Biochemist: The target is small ribosomal subunit protein uS11 from Verrucomicrobiota incertae sedis: MVKGKRVERGFCYITLSFNNTIVSFTDLSGNVISWSSSGKCGFRGSKKCTSYAAQLVVKDASKKALSLGLKNVDIRISGPGSGRDSAIKSVYLEGINIISIRDVTGVPFGGCRPKKQRRV

The starting nanobody, numbered sequentially rather than by an antibody scheme, is: EVQLVESGGGLVQPGGSLRLSCAASGVTFPVINTGWFRQAPGKGREFVATHNRLLDIARTNYADSVKGRFTISRDNAGNSVYLQMNSLRAEDTAVYYCLFTELIPRPGLIFNPYWGQGTQVTVSS

The two are predicted to dock like this:
Amino acid sequence: MVKGKRVERGFCYITLSFNNTIVSFTDLSGNVISWSSSGKCGFRGSKKCTSYAAQLVVKDASKKALSLGLKNVDIRISGPGSGRDSAIKSVYLEGINIISIRDVTGVPFGGCRPKKQRRV
Amino acid sequence: EVQLVESGGGLVQPGGSLRLSCAASGVTFPVINTGWFRQAPGKGREFVATHNRLLDIARTNYADSVKGRFTISRDNAGNSVYLQMNSLRAEDTAVYYCLFTELIPRPGLIFNPYWGQGTQVTVSS
Repeated sequence: MVKGKRVERGFCYITLSFNNTIVSFTDLSGNVISWSSSGKCGFRGSKKCTSYAAQLVVKDASKKALSLGLKNVDIRISGPGSGRDSAIKSVYLEGINIISIRDVTGVPFGGCRPKKQRRV
Repeated sequence: EVQLVESGGGLVQPGGSLRLSCAASGVTFPVINTGWFRQAPGKGREFVATHNRLLDIARTNYADSVKGRFTISRDNAGNSVYLQMNSLRAEDTAVYYCLFTELIPRPGLIFNPYWGQGTQVTVSS
């Protein structure tokens, strides 16, 4: 942990799946400054992907980010819809302003792009 | 198509004041965020001030470097945003860009940002 570093703008990655809800905050270079998941918050089974779980995961992930001075994020969100609105609303309710939201469901994150890409 | 026009930049002495204006046209969806960003030569574009309105809650955030000196405001019609800059310092020299973010309805809940072309602010003796 870098003492005294301030991160006033960053990214918020929200990944929603059948098995988990993951929220991470990063600086503009993509370095993770905090993260949480429904498993880390103590949810099990089908409760991991509920709107309530999404709210608590965001609250947990935002604690360290807020302590570093985070005030604005660009959100990148992927996955099934029922917890998405709750996660986005929770980011705002924790005191973080939202500059933009982009849905990245199904968008690959790979660095290198081979001459073809399989999509099955 | 959303278009943003900034104005009000210029040359000012340290300790002076400027008021930036940004007028939007072509807005068709609710604007949930307005803001100001700045870019000094050789640096990336940095956050200055943002005003979000979401869930009937409005909140303004300022960069630590400008808090207490700069004030963002928005007219009641919502198509103009302003930045009052007081006690200006040499480090505030930059091109200032305004930002509007539209809420695009589903599917995929999108907050789509639009940027102005920028207005130069120069703080020099």

Where do they meet?

Structural biologist: The target presents a helix bearing I88, K89 and Y92, a loop from G95 to I99, and a strand continuing through S100 and I101. E8, R9, K71 and N72 lie alongside. Broadly, the binder's CDR2 covers the helix and loop, CDR3 follows the strand, and the framework meets that last group. All structures and binding changes here are computed, with nothing measured at the bench.

Biochemist: Mutations are always in the binder, and the contact partners we name belong to the target. What about R59->N + L99->I?

Structural biologist: R59 in CDR2 hydrogen-bonds to N97 and the backbones of Y92, G95 and I96, while L99 in CDR3 grazes the target's I99. The variant ranks worse. Asparagine keeps the bonds to G95 and N97 but loses the other two, probably for lack of reach. Isoleucine's contact is just as faint as leucine's.

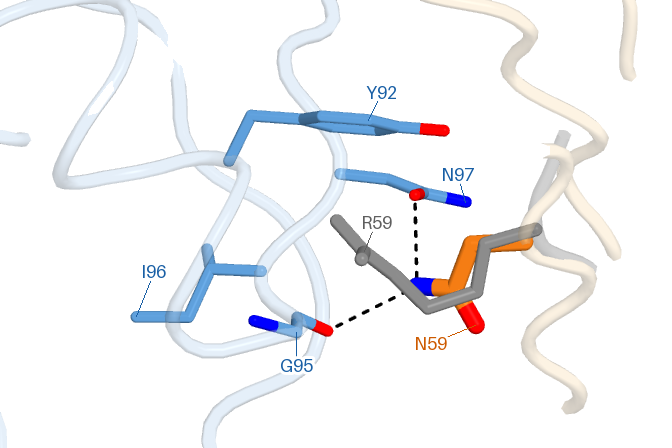
R59->N is shown by the target's Y92 and G95 to N97, with the old side chain gray, the new orange and target residues blue. Throughout, dashed lines are the polar contacts of just the one model drawn; the description keeps to bonds found in a majority of the models.

Biochemist: And N52->D + F111->I?

Structural biologist: N52 in CDR2 bonds to Y92 and the backbone of I98. F111 in CDR3 lies against I98, S100 and I101, pairing backbones with I101. This is predicted to be strongly deleterious, with no reliable binding mode. Aspartate lacks asparagine's side-chain hydrogen-bond donor, which could matter, but the two effects aren't separable.

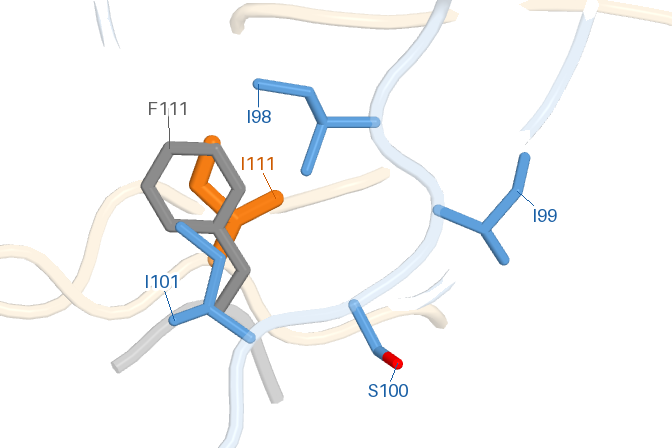
F111->I is shown beside target residues I98 to I101.

Biochemist: How does A58->D + T101->V + G108->F fare?

Structural biologist: A58 brushes Y92, G108 brushes R84 and D103, and the binder's T101 bonds to the backbone of I99. The variant ranks far worse and cannot be placed with confidence. Valine removes threonine's hydroxyl, one plausible cause among three.

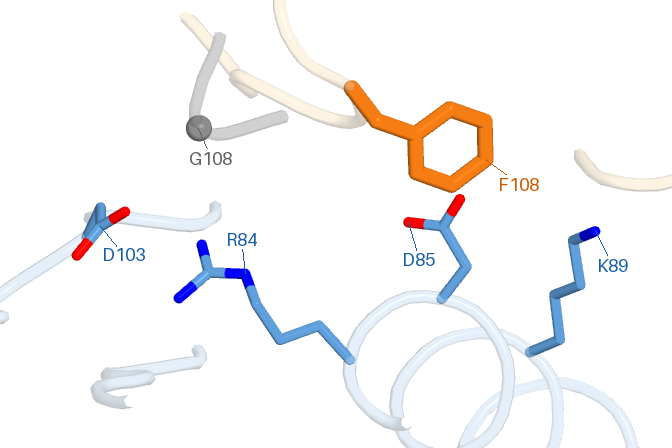
G108->F is overlaid on the earlier pose near the target's R84, D85, K89 and D103.

Biochemist: What happens with N33->L + L55->F?

Structural biologist: N33 in CDR1 hardly reaches I98 and I99, and L55 in CDR2 rests on K89 and L93. The pair is predicted to be beneficial and becomes the running best. L33 packs against I99, F55 covers I88, K89 and Y92, and the binder's L54 gains contact with I98. Better burial of nonpolar surface is the likely reason, though neither mutation alone can take credit.

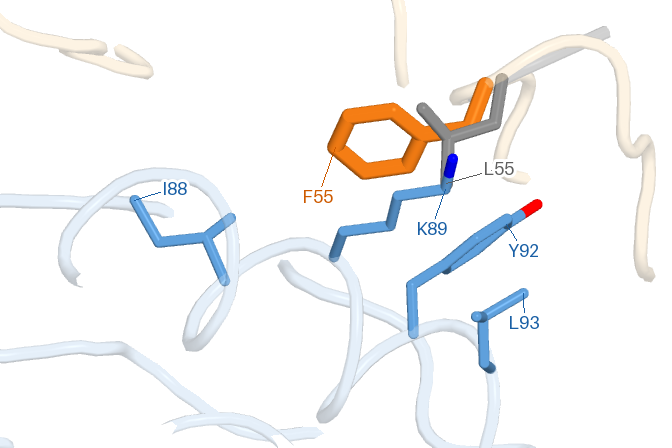
L55->F is shown with the target's I88, K89, Y92 and L93.

Biochemist: From there, F55->Q + T101->V?

Structural biologist: F55 has that helix patch, and T101 its bond to the I99 backbone. The result ranks far below the running best, without a dependable pose. Glutamine offers less nonpolar surface and valine no hydroxyl, so either could be responsible.

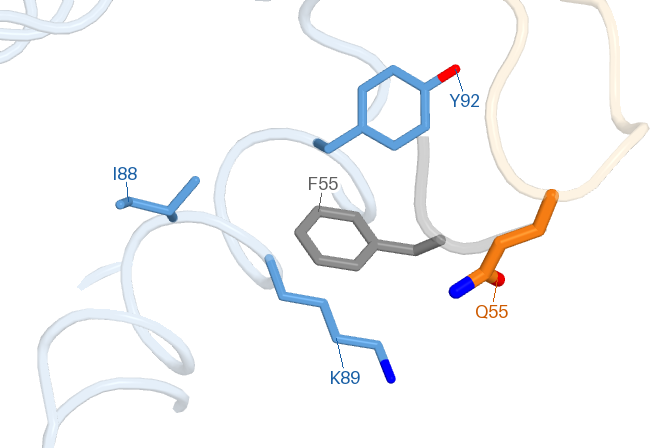
F55->Q is superimposed on the earlier pose by the target's I88, K89 and Y92.

Biochemist: What of L54->M + R59->Q?

Structural biologist: L54 sits against Y92 and I98, and R59 spans the neighboring loop. The prediction is strongly deleterious. Methionine keeps both partners, but glutamine holds only Y92, giving up G95, I96 and N97. The binder's T50 also loses N72, and L33 loses I99, although L99 gains it. Arginine's long, multi-donor side chain seems hard to replace.

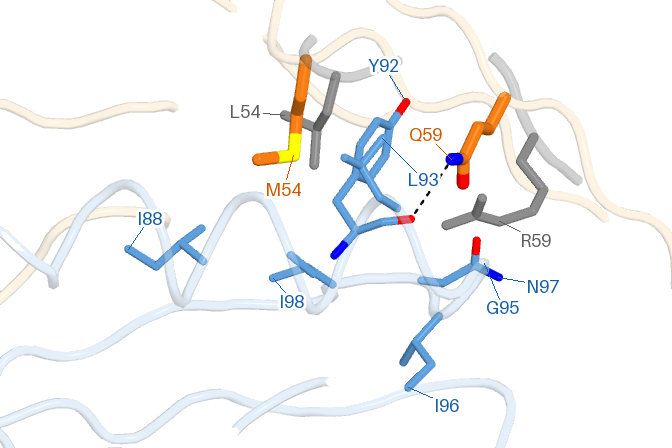
L54->M + R59->Q is shown around the target's Y92 and G95 to I98.

Biochemist: And L54->R + G108->N + F111->Q?

Structural biologist: L54 touches Y92 and I98, G108 skims R84, and F111 lies along the strand. This ranks much worse, and no convincing complex emerges. Putting charged or polar groups at two hydrophobic contacts may be the cost.

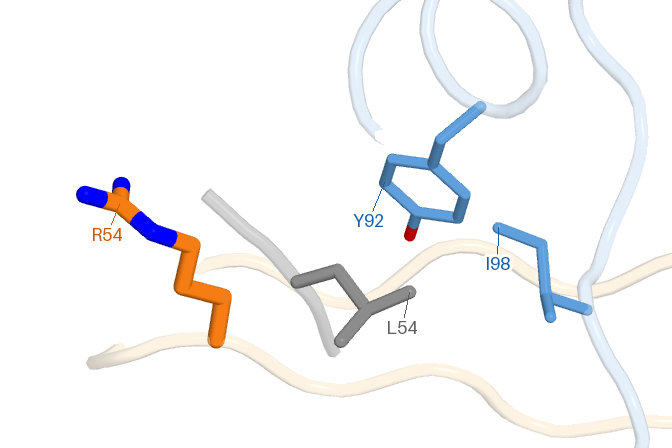
L54->R is overlaid on the earlier pose beside the target's Y92 and I98.

Biochemist: How about L99->M + G108->W?

Structural biologist: The binder's L99 only grazes the target's I99, as G108 does R84. The pair is predicted to be neutral, so the running best stands. Methionine remains marginal, tryptophan merely brushes R84 and D103, and F55 loses I88. Position 108 apparently has room for bulk that buries little.

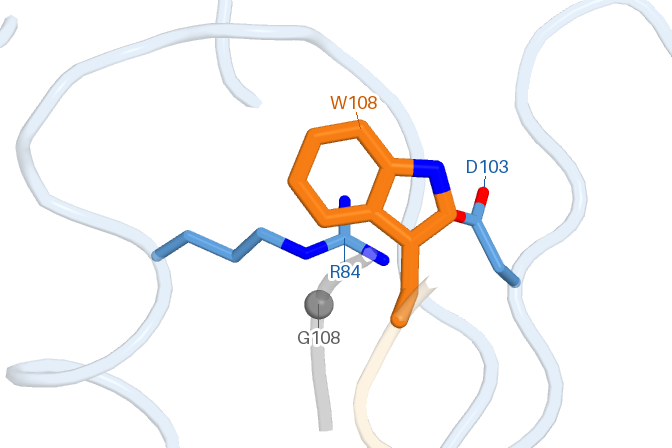
G108->W is shown near the target's R84 and D103.

Biochemist: What does T50->K + I57->M + G108->S do?

Structural biologist: In CDR2, T50 hydrogen-bonds to N72 and N97, while I57 leans on Y92 and bonds to it through the backbone. G108 is peripheral. The variant ranks far worse, its placement uncertain. A long, charged lysine may not fit threonine's polar niche, though it isn't tested alone.

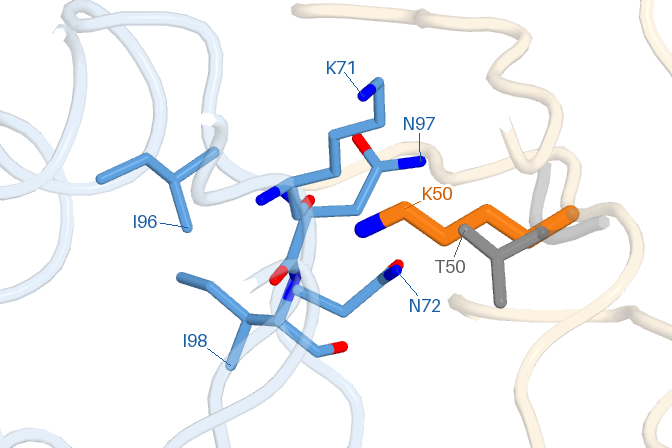
T50->K is laid onto the earlier pose among the target's K71, N72 and I96 to I98.

Biochemist: And R53->D + T101->S + F111->I?

Structural biologist: R53 in CDR2 scarcely meets Y92, T101 bonds to the I99 backbone, and F111 covers I98, S100 and I101. This ranks better, and all three are carried forward. Serine preserves the hydrogen bond. I111 gives up I98 but keeps its other contacts, including the backbone pairing, and D53 stays marginal. The contacts don't explain the gain. Since isoleucine is tolerated here, N52->D becomes the likelier culprit in the earlier pair.

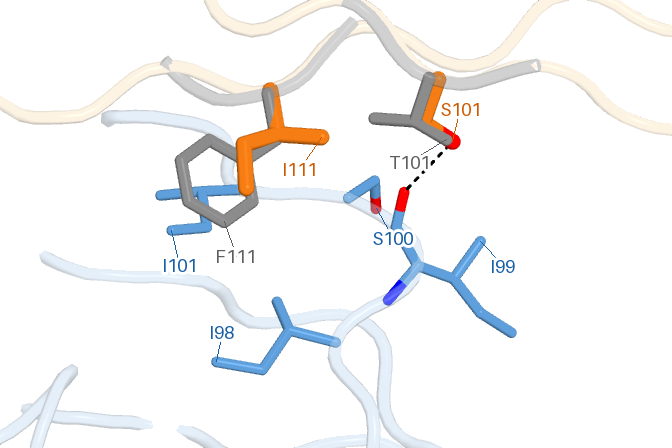
T101->S + F111->I is shown along target residues I98 to I101.

Biochemist: What about L54->Y + L109->E + I110->F?

Structural biologist: L54 contacts Y92 and I98, while in CDR3, L109 rests on I88 and I110 on D103. Together these are predicted to be highly deleterious. Tyrosine keeps both partners, phenylalanine shifts to R102, and glutamate makes no lasting contact. Losing the nonpolar cover on I88 is a reasonable suspect.

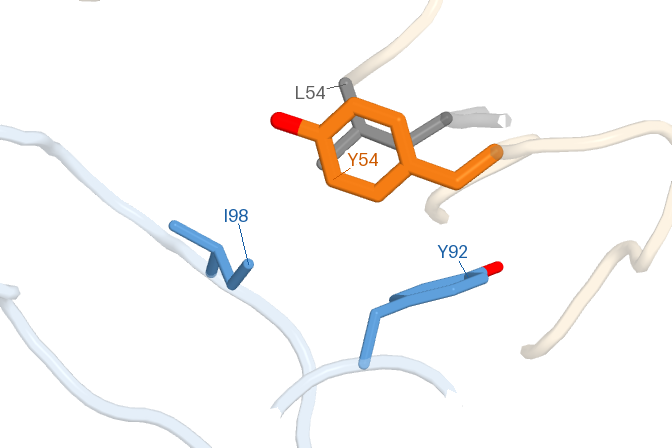
L54->Y is shown against the target's Y92 and I98.

Biochemist: And G108->L + I110->L?

Structural biologist: G108 skims R84, and I110 touches D103. The variant ranks about level with the running best and isn't kept. L108 packs against R84 and D103, L110 moves to I101 and R102, and the binder's N61 gains N97. Extra contact at this charged edge seems to add little.

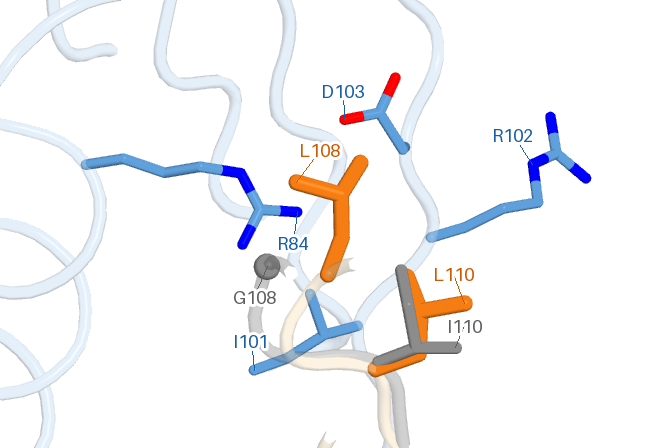
G108->L + I110->L is shown with the target's R84, I101, R102 and D103.

Biochemist: What if it's N52->G + G108->L?

Structural biologist: N52 nestles against Y92 and N97 and bonds to the I98 backbone, while G108 has only its faint R84 contact. This ranks far worse, with no trustworthy pose. L108 is tolerated in the previous variant, so the missing asparagine side chain is the probable cause.

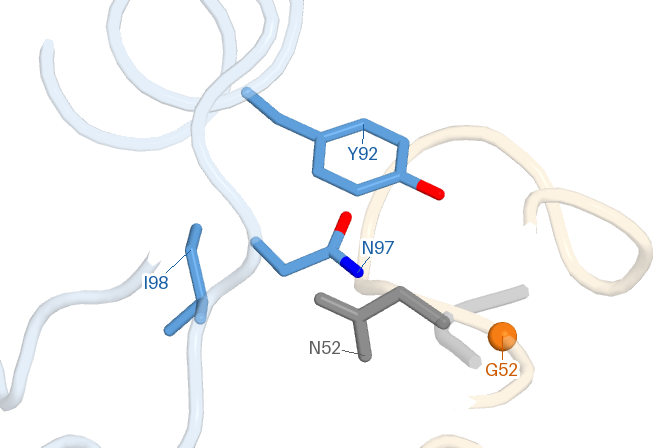
N52->G is overlaid on the earlier pose by the target's Y92, N97 and I98.

Biochemist: How does S101->L + I111->Q compare?

Structural biologist: The binder's S101 bonds to the I99 backbone, and I111 lies on the target's S100 and I101. A strongly deleterious effect is predicted. Leucine loses the bond and only brushes I98 and I99. Glutamine retains I101, including the backbone pairing, but loses S100. Like both valine variants, this suggests the hydroxyl matters, although each carries other mutations.

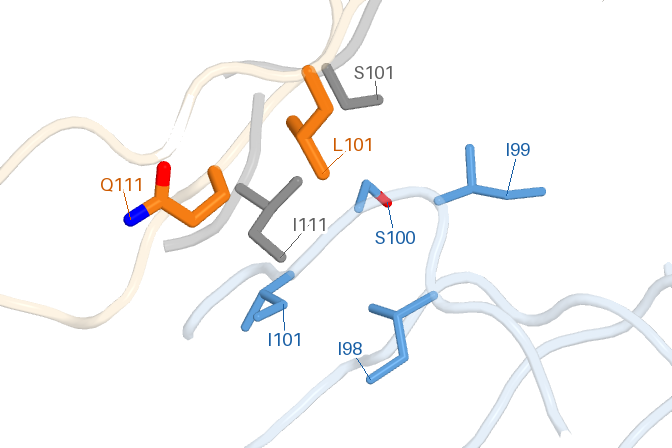
S101->L + I111->Q is shown beside target residues I98 to I101.

Biochemist: And V31->I + N52->G + I110->L?

Structural biologist: V31 in CDR1 has no stable partner, N52 bridges Y92 and I98, and I110 meets D103. The combination ranks much worse and yields no credible arrangement. With L110 tolerated earlier, suspicion again falls on glycine at 52.

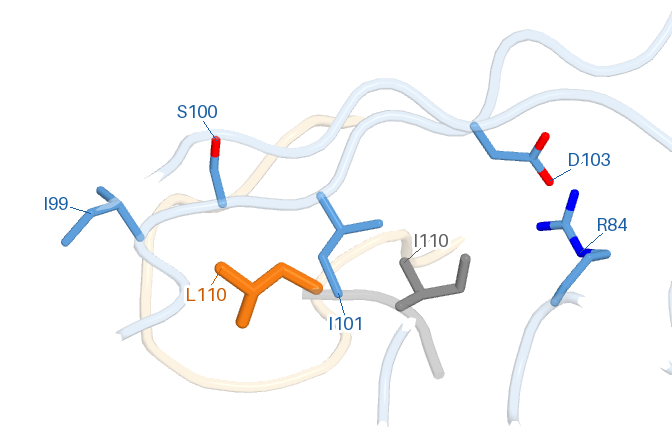
I110->L is shown near the target's R84, I99 to I101 and D103.

Biochemist: What about T50->G + R59->G + I110->D?

Structural biologist: T50 and R59 both bond to N97, with T50 also holding N72 and R59 the loop backbone. I110 rests on D103. This is predicted to be severely deleterious, leaving the pose unresolved. The glycines remove side-chain hydrogen bonds, and aspartate may be repelled by D103.

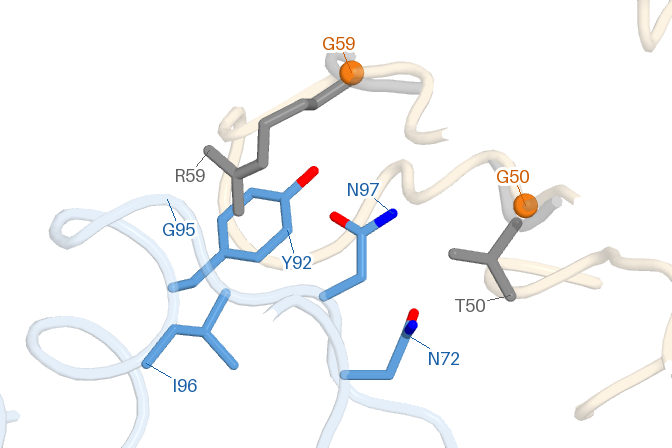
T50->G + R59->G is laid onto the earlier pose by the target's N72, Y92 and G95 to N97.

Biochemist: So which design is best overall?

Structural biologist: The one with N33->L + R53->D + L55->F + T101->S + F111->I. It ranks far better than the start, and its interface is confidently predicted: EVQLVESGGGLVQPGGSLRLSCAASGVTFPVILTGWFRQAPGKGREFVATHNDLFDIARTNYADSVKGRFTISRDNAGNSVYLQMNSLRAEDTAVYYCLFSELIPRPGLIINPYWGQGTQVTVSS

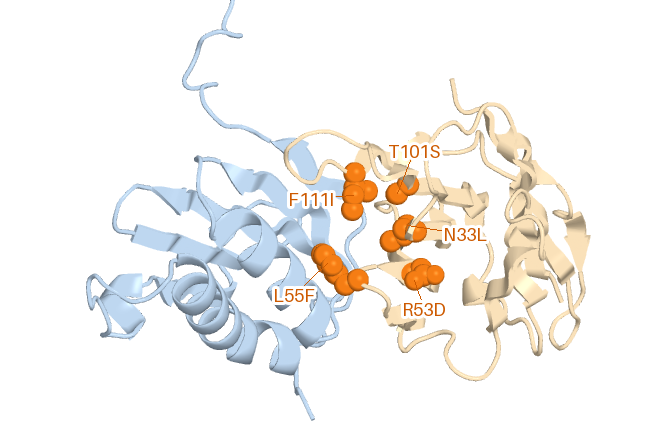
The whole final complex is shown with the target pale blue, the binder pale orange and the changed side chains as orange spheres.

Biochemist: What does this target want from a binder?

Structural biologist: The predictions favor hydrogen bonds to its loop, surrounded by nonpolar packing. On the binder, that means T50, N52 and R59 engaging N72, Y92 and G95 to I98, plus a small hydroxyl side chain at 101 for the I99 backbone. They favor leucine at 33 and phenylalanine at 55, as a pair, with L54 and L109 helping to cover the target's I88, Y92, I98 and I99. A hydrophobic residue at 111 suits the strand, while framework F37 and F47, never varied, cover the adjoining surface.

Bulk at 108 is tolerated without predicted gain. Since mutations always come in groups, individual roles remain inferences, but the predictions argue against shortening R59, replacing T50 or N52, removing the hydroxyl at 101, or putting charged or strongly polar side chains at 54, 55, 109 and 111.